Mutating a minibinder against a TubC docking domain protein

The target is the TubC N-terminal docking domain-containing protein from Azotobacter chroococcum.

Target sequence: MSISVSPLRRLSAIRTATPVDHPASNRSRMNVIEIIRWARDEGIALRVSGDRLEADDIAPPDLLAALRAQQGLLVEFLNAAGEHPRRKVWPVAVSGYRFFLIGPCMSRTQALALLRWRWSDAELLD

Starting binder sequence: NFLSKEEIIEEMEKKVDEYEDEPEIFFAPVFENKKGKYKIFDFRYYGKDGSFDKESFEEFKKEVLQ

Predicted starting complex, target first:
């Protein structure tokens, strides 16, 4: 196998090789789209009021912790939903690595907010 | 096969449009050769947290360049 399946399997093993964390600890590392989908699956609508994130119902404690941990990026992401152009593929540079972000159709600001959950120095190569 | 940045973005957008559902979030590492051309290491990859195996990726770059 020229590219090896090992990278993909090691990514799964990396999750198991990290310090043993409770699921809540791992959820603090979720990107903004994962958190938004989680809130939707719980039946909770999110909205922005000023610079604050609001929920229309009581969130479970672990979802609430994730929302608080990423509140700034969630606010940026939700506020940018109306911006154009929107794309599914964004060219990215992070610390000398180049890759494409592939995901749901989103604006440039949304793509940066999504990247910055992990890579605060992310830049788009558009 | 190595492509220009514009060509590889176009190719990737065509592949994404083939999905019937909204795609999951992926990070598709690319390799840039000495001429500024790009090749995708693996189209769909990596897990939602954005991690990847750097050592395997560096081995892949060596193989492609050699």
């Amino acid at each position: 196998m020229s590219i090896s399946v090992s990278p993909l399997r090691r990514l799964s093993a990396i999750r198991t090789a990290t310090p043993v964390d409770h699921p809540a600890s791992n959820r603090s590392r979720m990107n903004v789209i994962e958190i938004i989908r989680w809130a939707r699956d719980e039946g909770i609508a999110l909205r922005v009021s000023g610079d604050r994130l609001e929920a229309d119902d009581i969130a479970p404690p672990d979802l609430l912790a994730a929302l608080r941990a990423q509140q700034g990026l969630l606010v940026e992401f939700l506020n940018a939903a109306g911006e154009h152009p929107r794309r599914k593929v964004w060219p990215v540079a992070v610390s000398g690595y180049r890759f494409f972000l592939i995901g749901p159709c989103m604006s440039r600001t949304q793509a940066l907010a999504l990247l910055r959950w992990r890579w605060s120095d992310a830049e788009l190569l558009d | 096969n190595f492509l220009s940045k514009e060509e590889i973005i176009e190719e990737m957008e065509k592949k994404v449009d083939e999905y019937e559902d909204e795609p999951e979030i992926f990070f598709a590492p690319v390799f840039e050769n000495k001429k500024g051309k790009y090749k995708i290491f693996d189209f769909r990859y990596y897990g939602k947290d954005g991690s990847f195996d750097k050592e395997s990726f560096e081995e892949f770059k060596k193989e492609v360049l050699q």

Every structure and every change in binding here comes from computation, and none from experiment.

Problem. The first mutant of the binder is F26->L/G50->N/K54->I/F57->Y. F26 pairs backbones with target I102 and rests against it, G50 grazes target W117 to W119, K54 hydrogen-bonds to target Y97, and F57 has no steady partner. What happens?

Solution. This mutant is predicted to bind better and becomes the working design. In a shifted pose, L26 keeps both interactions, while I54 and Y57 lie against target Y97. Covering that ring may help, though no single mutation can take the credit.

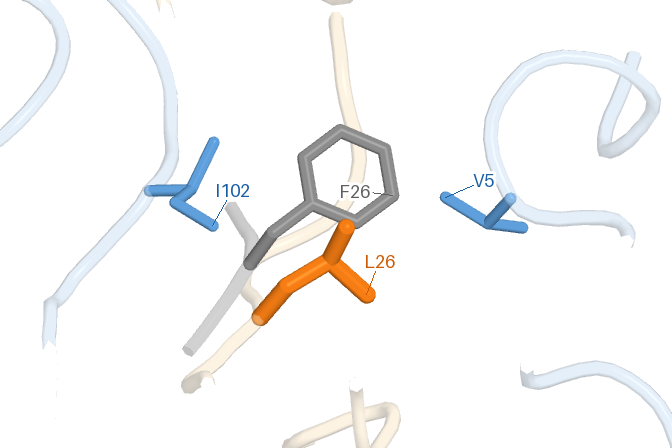
F26->L beside target V5 and I102, with the old side chain gray, the new one orange and target residues blue. Only one of the repeated predictions is pictured each time, with dashes for its possible hydrogen bonds; the discussion ignores those that don't recur across predictions.

Problem. Binder E32 forms a salt bridge with target R98, and D42 makes no lasting contact. How does E32->Q/D42->W fare?

Solution. It is expected to be a far weaker binder and is dropped. No reliable pose emerges. Neutral glutamine cannot form the salt bridge, but the bulky tryptophan could also be responsible.

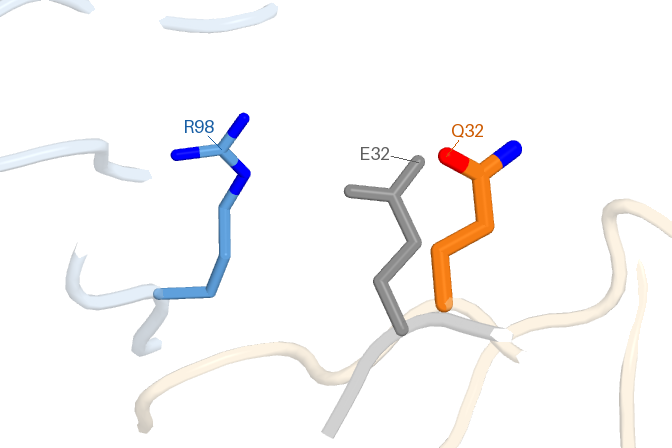
E32->Q near target R98, with the mutant overlaid on the earlier pose.

Problem. Binder A28 shares a backbone hydrogen bond with target F100, and Y57 leans on target Y97. What about A28->P/Y57->F?

Solution. The mutant is predicted to bind much worse, and its placement is uncertain. Proline lacks an amide hydrogen and fits strands poorly, so it probably disrupts the pairing between the two proteins.

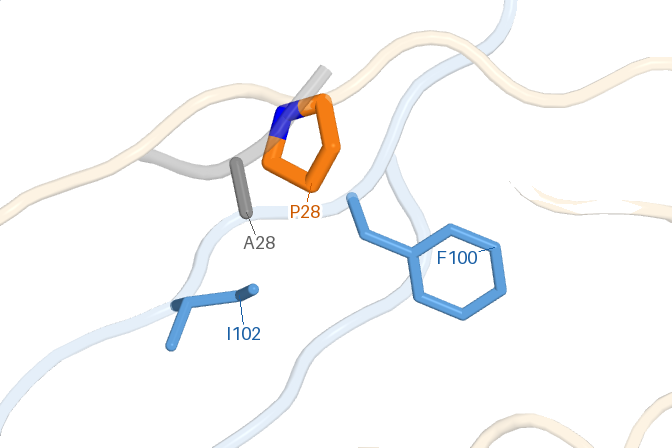
A28->P beside target F100 and I102.

Problem. A28->L/Y45->R/E58->V again changes the partner of target F100. Binder Y45 has no steady contact, and E58 only brushes target Y97. What do you expect?

Solution. The prediction is a weaker binder, with no trustworthy pose. Leucine can still make backbone bonds, so its bulk may be the trouble, unless the other mutations are.

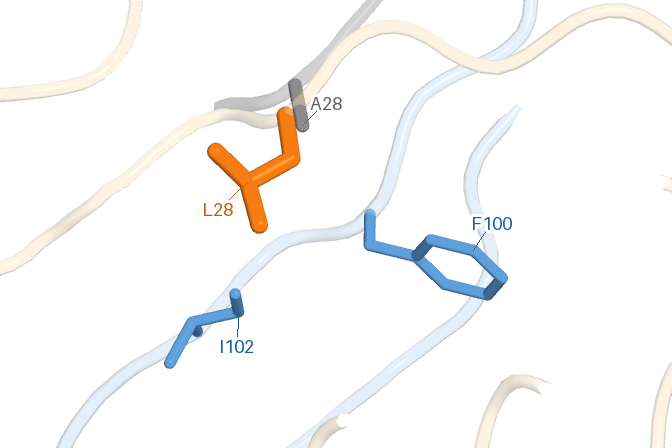
A28->L beside target F100 and I102.

Problem. Take E13->V/A28->Q/S51->D. In the binder's first helix, E13 touches target V89. A28 pairs with target F100, and loop residue S51 has no regular partner. Which way does this go?

Solution. It is predicted to bind worse and cannot be placed with confidence. With both polar and nonpolar replacements at 28 appearing in poorer mutants, size becomes a reasonable suspect.

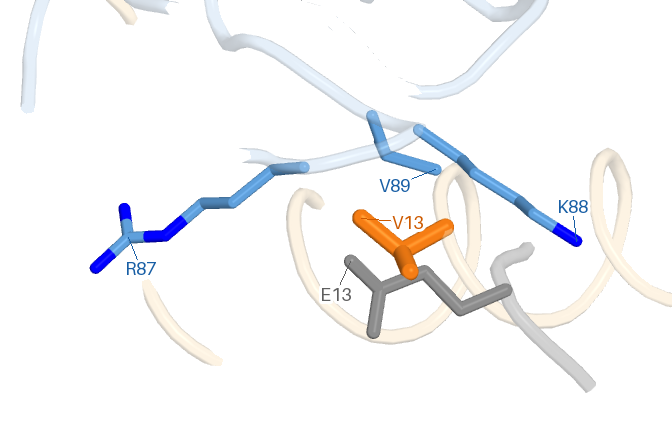
E13->V overlaid on the earlier pose, near target R87, K88 and V89.

Problem. Binder P23 lies against target G103 and P104 and bonds through its backbone to target R37. With A28, S51 and E58 placed as before, what does P23->E/A28->K/S51->E/E58->N do?

Solution. A weaker binder is expected, so the working design stays. E23 gains salt bridges to target R37 and R40, E51 gains one to target R118, and K28 keeps the backbone bond. Yet the pose moves and binder E22 loses target R37. Exposed ion pairs may earn too little to offset changes to the loop and strand.

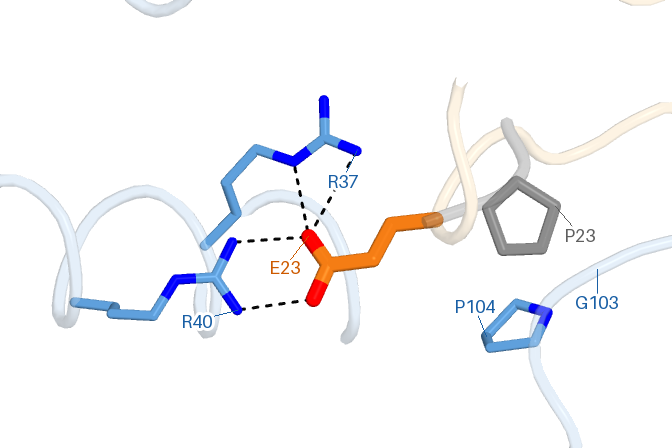
P23->E among target R37, R40, G103 and P104.

Problem. E32->D/Y45->S shortens the acid that pairs with target R98 and replaces a loop tyrosine with no steady contact. Does it matter?

Solution. This mutant is predicted to bind far worse, and no dependable pose is found. As with glutamine, loss of the salt bridge is plausible, here through shorter reach. Y45 might also support the binder's own fold.

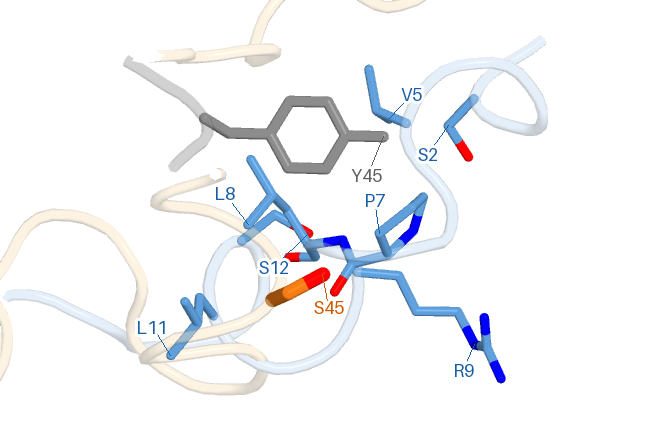
Y45->S overlaid on the earlier pose, near target P7, L8, R9 and L11.

Problem. On the binder's first helix, I9 touches target V89 and F100, and M12 touches target V89 and I102. S51 has no lasting contact. What follows from I9->V/M12->L/S51->G?

Solution. It is expected to be a stronger binder and becomes the working design. V9 keeps its partners, and L12 adds target F100. As the pose adjusts, binder Y38 gains a hydrogen bond to target R98 while V30 loses its backbone bond there. Leucine may fit this nonpolar patch more snugly, though glycine could also ease the loop.

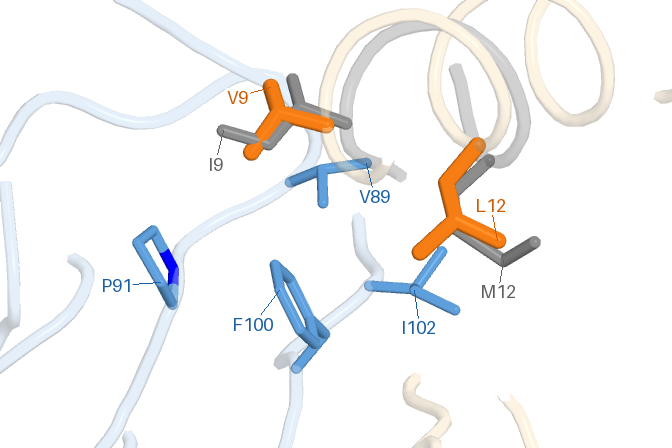
M12->L and I9->V against target V89, P91, F100 and I102.

Problem. From the binder's first strand, F27 contacts target F99, L101, W117 and W119, while helical K15 holds nothing steadily. How does K15->I/F27->S turn out?

Solution. It is predicted to bind better, and both mutations are carried forward. S27 touches only target F99, and I15 finds no partner, so their own contacts do not explain the gain. The altered pose might: binder V30 regains its backbone bond, Y38 meets target F100, and Y46 meets target L101.

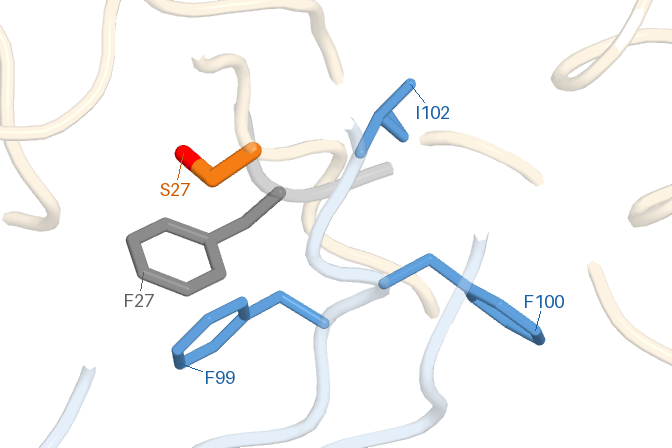
F27->S near target F99, F100 and I102, with the old binder overlaid on the new pose.

Problem. Binder E11 grazes target M1, R44 grazes target I14, and I15 and D53 lack steady contacts. What of E11->M/I15->V/R44->E/D53->L?

Solution. The mutant is expected to be a weaker binder. V15 reaches target L11, but binder E22 loses its salt bridge to target R37, and Y46 lets go of target L101 and L114. These indirect losses may outweigh the gains.

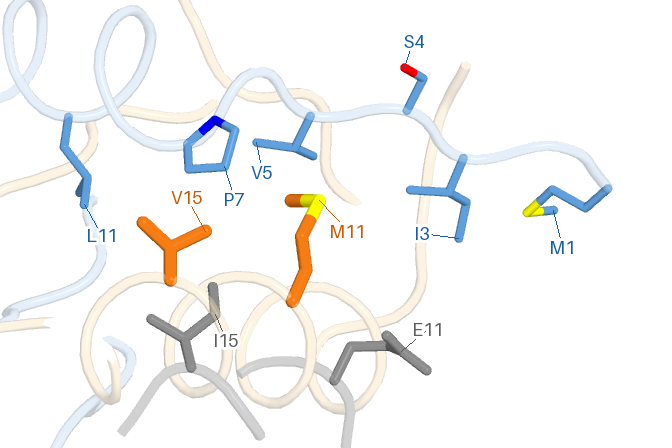
I15->V and E11->M near target M1, I3 and L11.

Problem. Binder V9 rests on target V89, while K37 and D49 have no regular partners. Where does V9->I/K37->N/D49->Y lead?

Solution. It is predicted to bind worse and is set aside. I9 adds target P91 and F100, and Y49 nestles among target L101, L114, L115, W117 and W119. Binder E22 loses its bridge to target R37, but otherwise the contacts offer little explanation.

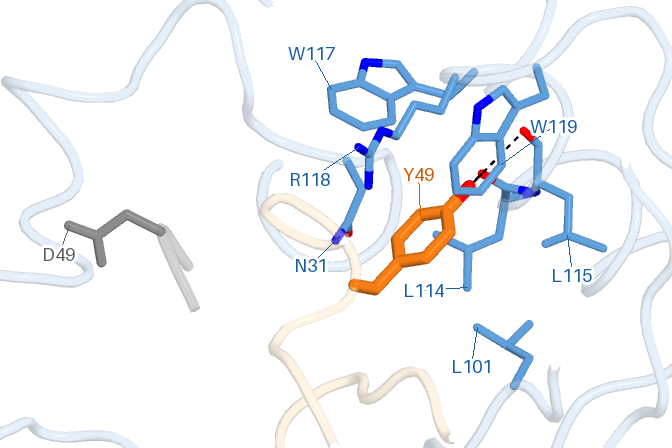
D49->Y near target L101, L114, L115 and W117 to W119, with the old binder overlaid on the new pose.

Problem. Consider L3->F/Y19->F/F43->D/K48->Q. Loop residue F43 lies on target I102, Y19 and K48 just reach target V5 and R118 respectively, and L3 has no steady contact. What is your guess?

Solution. A much weaker binder is expected. D43 forms a salt bridge with target R9 and F3 meets target M1 and I3, while binder Y46 loses target L101 and L114. Trading a nonpolar ring for a charge beside target I102 is a likely cost.

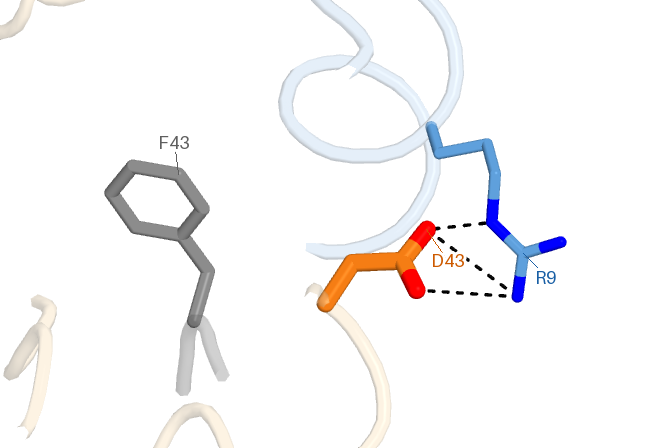
F43->D near target R9, with the old binder overlaid on the new pose.

Problem. Binder S27 touches target F99, Y38 sits against target F100, and G47 skims target W117 and R118. How does S27->M/Y38->Q/G47->V compare?

Solution. It is predicted to bind far worse. M27 and V47 both reach target W119, but Q38 leaves target F100, and binder Y46 again loses its hold. The missing ring may matter, or valine may strain a loop that suits glycine.

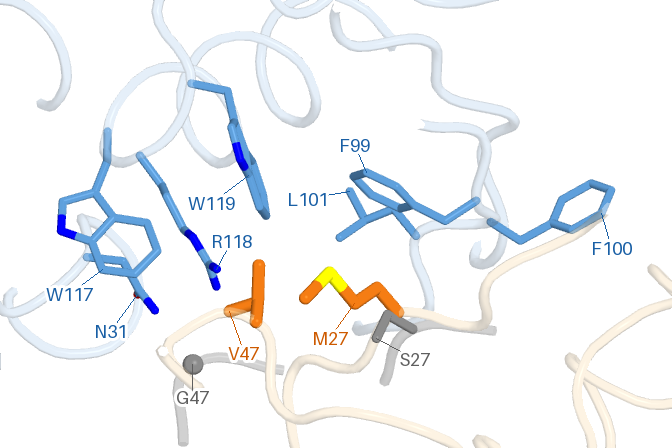
S27->M and G47->V near target F99, L101 and W117 to W119.

Problem. Binder V9 contacts target V89, I15 has no steady partner, and Y57 touches target Y97 and bonds to the backbone of target R98. What does V9->M/I15->W/Y57->R bring?

Solution. It is predicted to bind about as well, and the working design stands. M9 spreads onto target R87, P91 and F100, W15 finds target L8 and L11, and R57 keeps target Y97 but loses the hydrogen bond. Gains and losses may cancel.

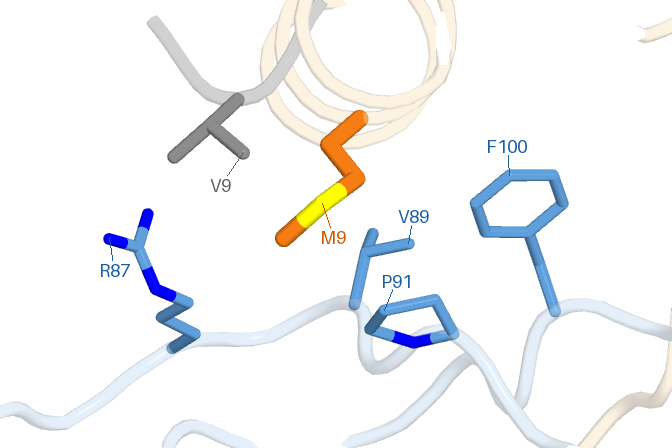
V9->M among target R87, V89, P91 and F100.

Problem. Binder E22 forms salt bridges with target R37 and R40, S27 touches target F99, and I40 makes no lasting contact. What happens with E22->Q/S27->W/I40->M?

Solution. The mutant is expected to be a far weaker binder, with no credible pose. Removing the charge that faces the arginines could be costly, and tryptophan may be too large for the strand position.

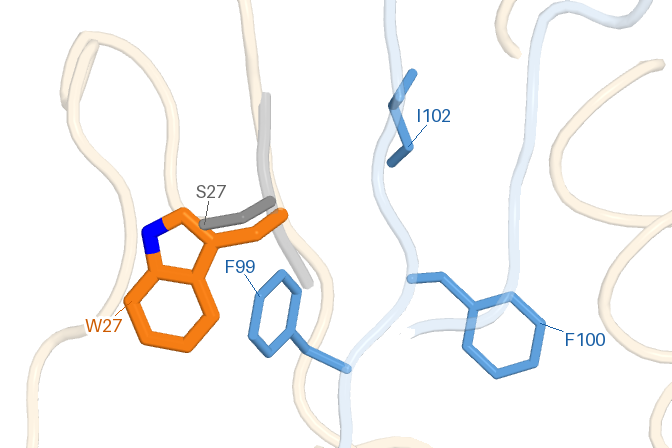
S27->W beside target F99, F100 and I102.

Problem. Binder S27 still touches target F99, and neither I40 nor D49 has a steady partner. What about S27->F/I40->L/D49->Y?

Solution. It is predicted to bind better and becomes the working design. F27 contacts target F99, L101, L115 and W119, while Y49 lies against target N31, L114, W117 and R118. Earlier, F27 was removed in a favored mutant and Y49 appeared in a disfavored one, so their value probably depends on context. The rings may complement each other, but L40 could contribute too.

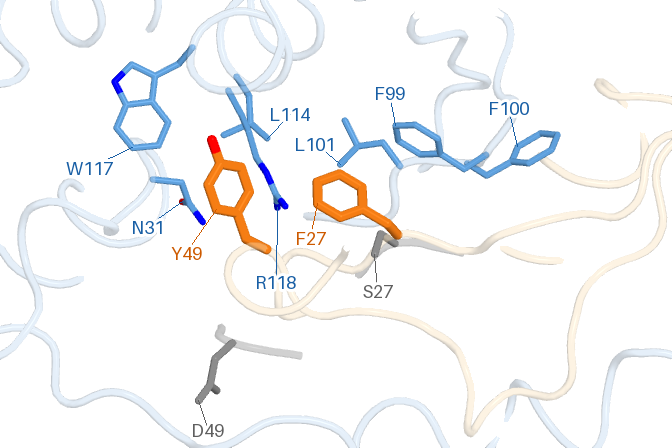
S27->F and D49->Y near target F99, L101, L114, W117 and R118, with the old binder overlaid on the new pose.

That mutant is the best design overall and is predicted to bind far better than the start, in a confidently modelled pose. It carries I9->V/M12->L/K15->I/F26->L/I40->L/D49->Y/G50->N/S51->G/K54->I/F57->Y.

Final binder sequence: NFLSKEEIVEELEKIVDEYEDEPEILFAPVFENKKGKYKLFDFRYYGKYNGFDIESYEEFKKEVLQ

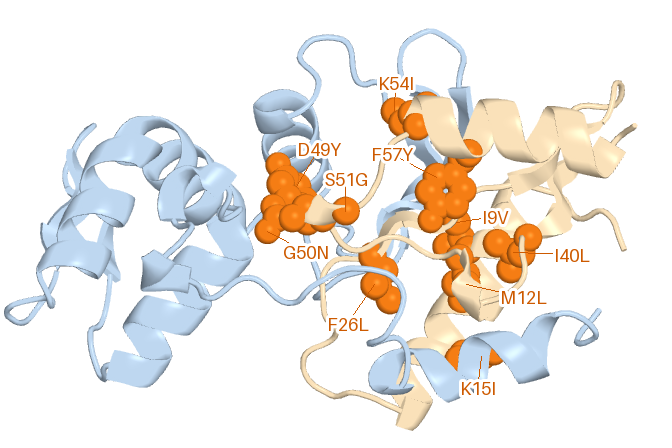
The whole final complex, with the target pale blue, the binder pale orange and side chains that differ from the start as orange spheres.

So what does this target want? The predictions favor a binder strand whose positions 26 and 28 pair backbones with target I102 and F100, with a nonpolar residue at 26 and a small alanine at 28. Alongside it, they favor aliphatic residues at helix positions 8, 9 and 12 over target V89, F100 and I102, a ring at 38 on target F100, and isoleucine at 54 on target Y97. Aromatic residues at 27 and 49 together suit the patch around target L101, L114 and W119, although serine also serves at 27. Glutamates at 22 and 32 match target R40 and R98.

The predictions argue against proline or larger side chains at 28, neutralizing E22 or E32, shortening E32, and putting polar residues in place of the rings at 38, 43 or 45. Each warning is an inference, since every mutation came with others. Extra contacts alone are a poor guide: several mutants gain them, lose existing ones as the pose moves, and are predicted to bind worse.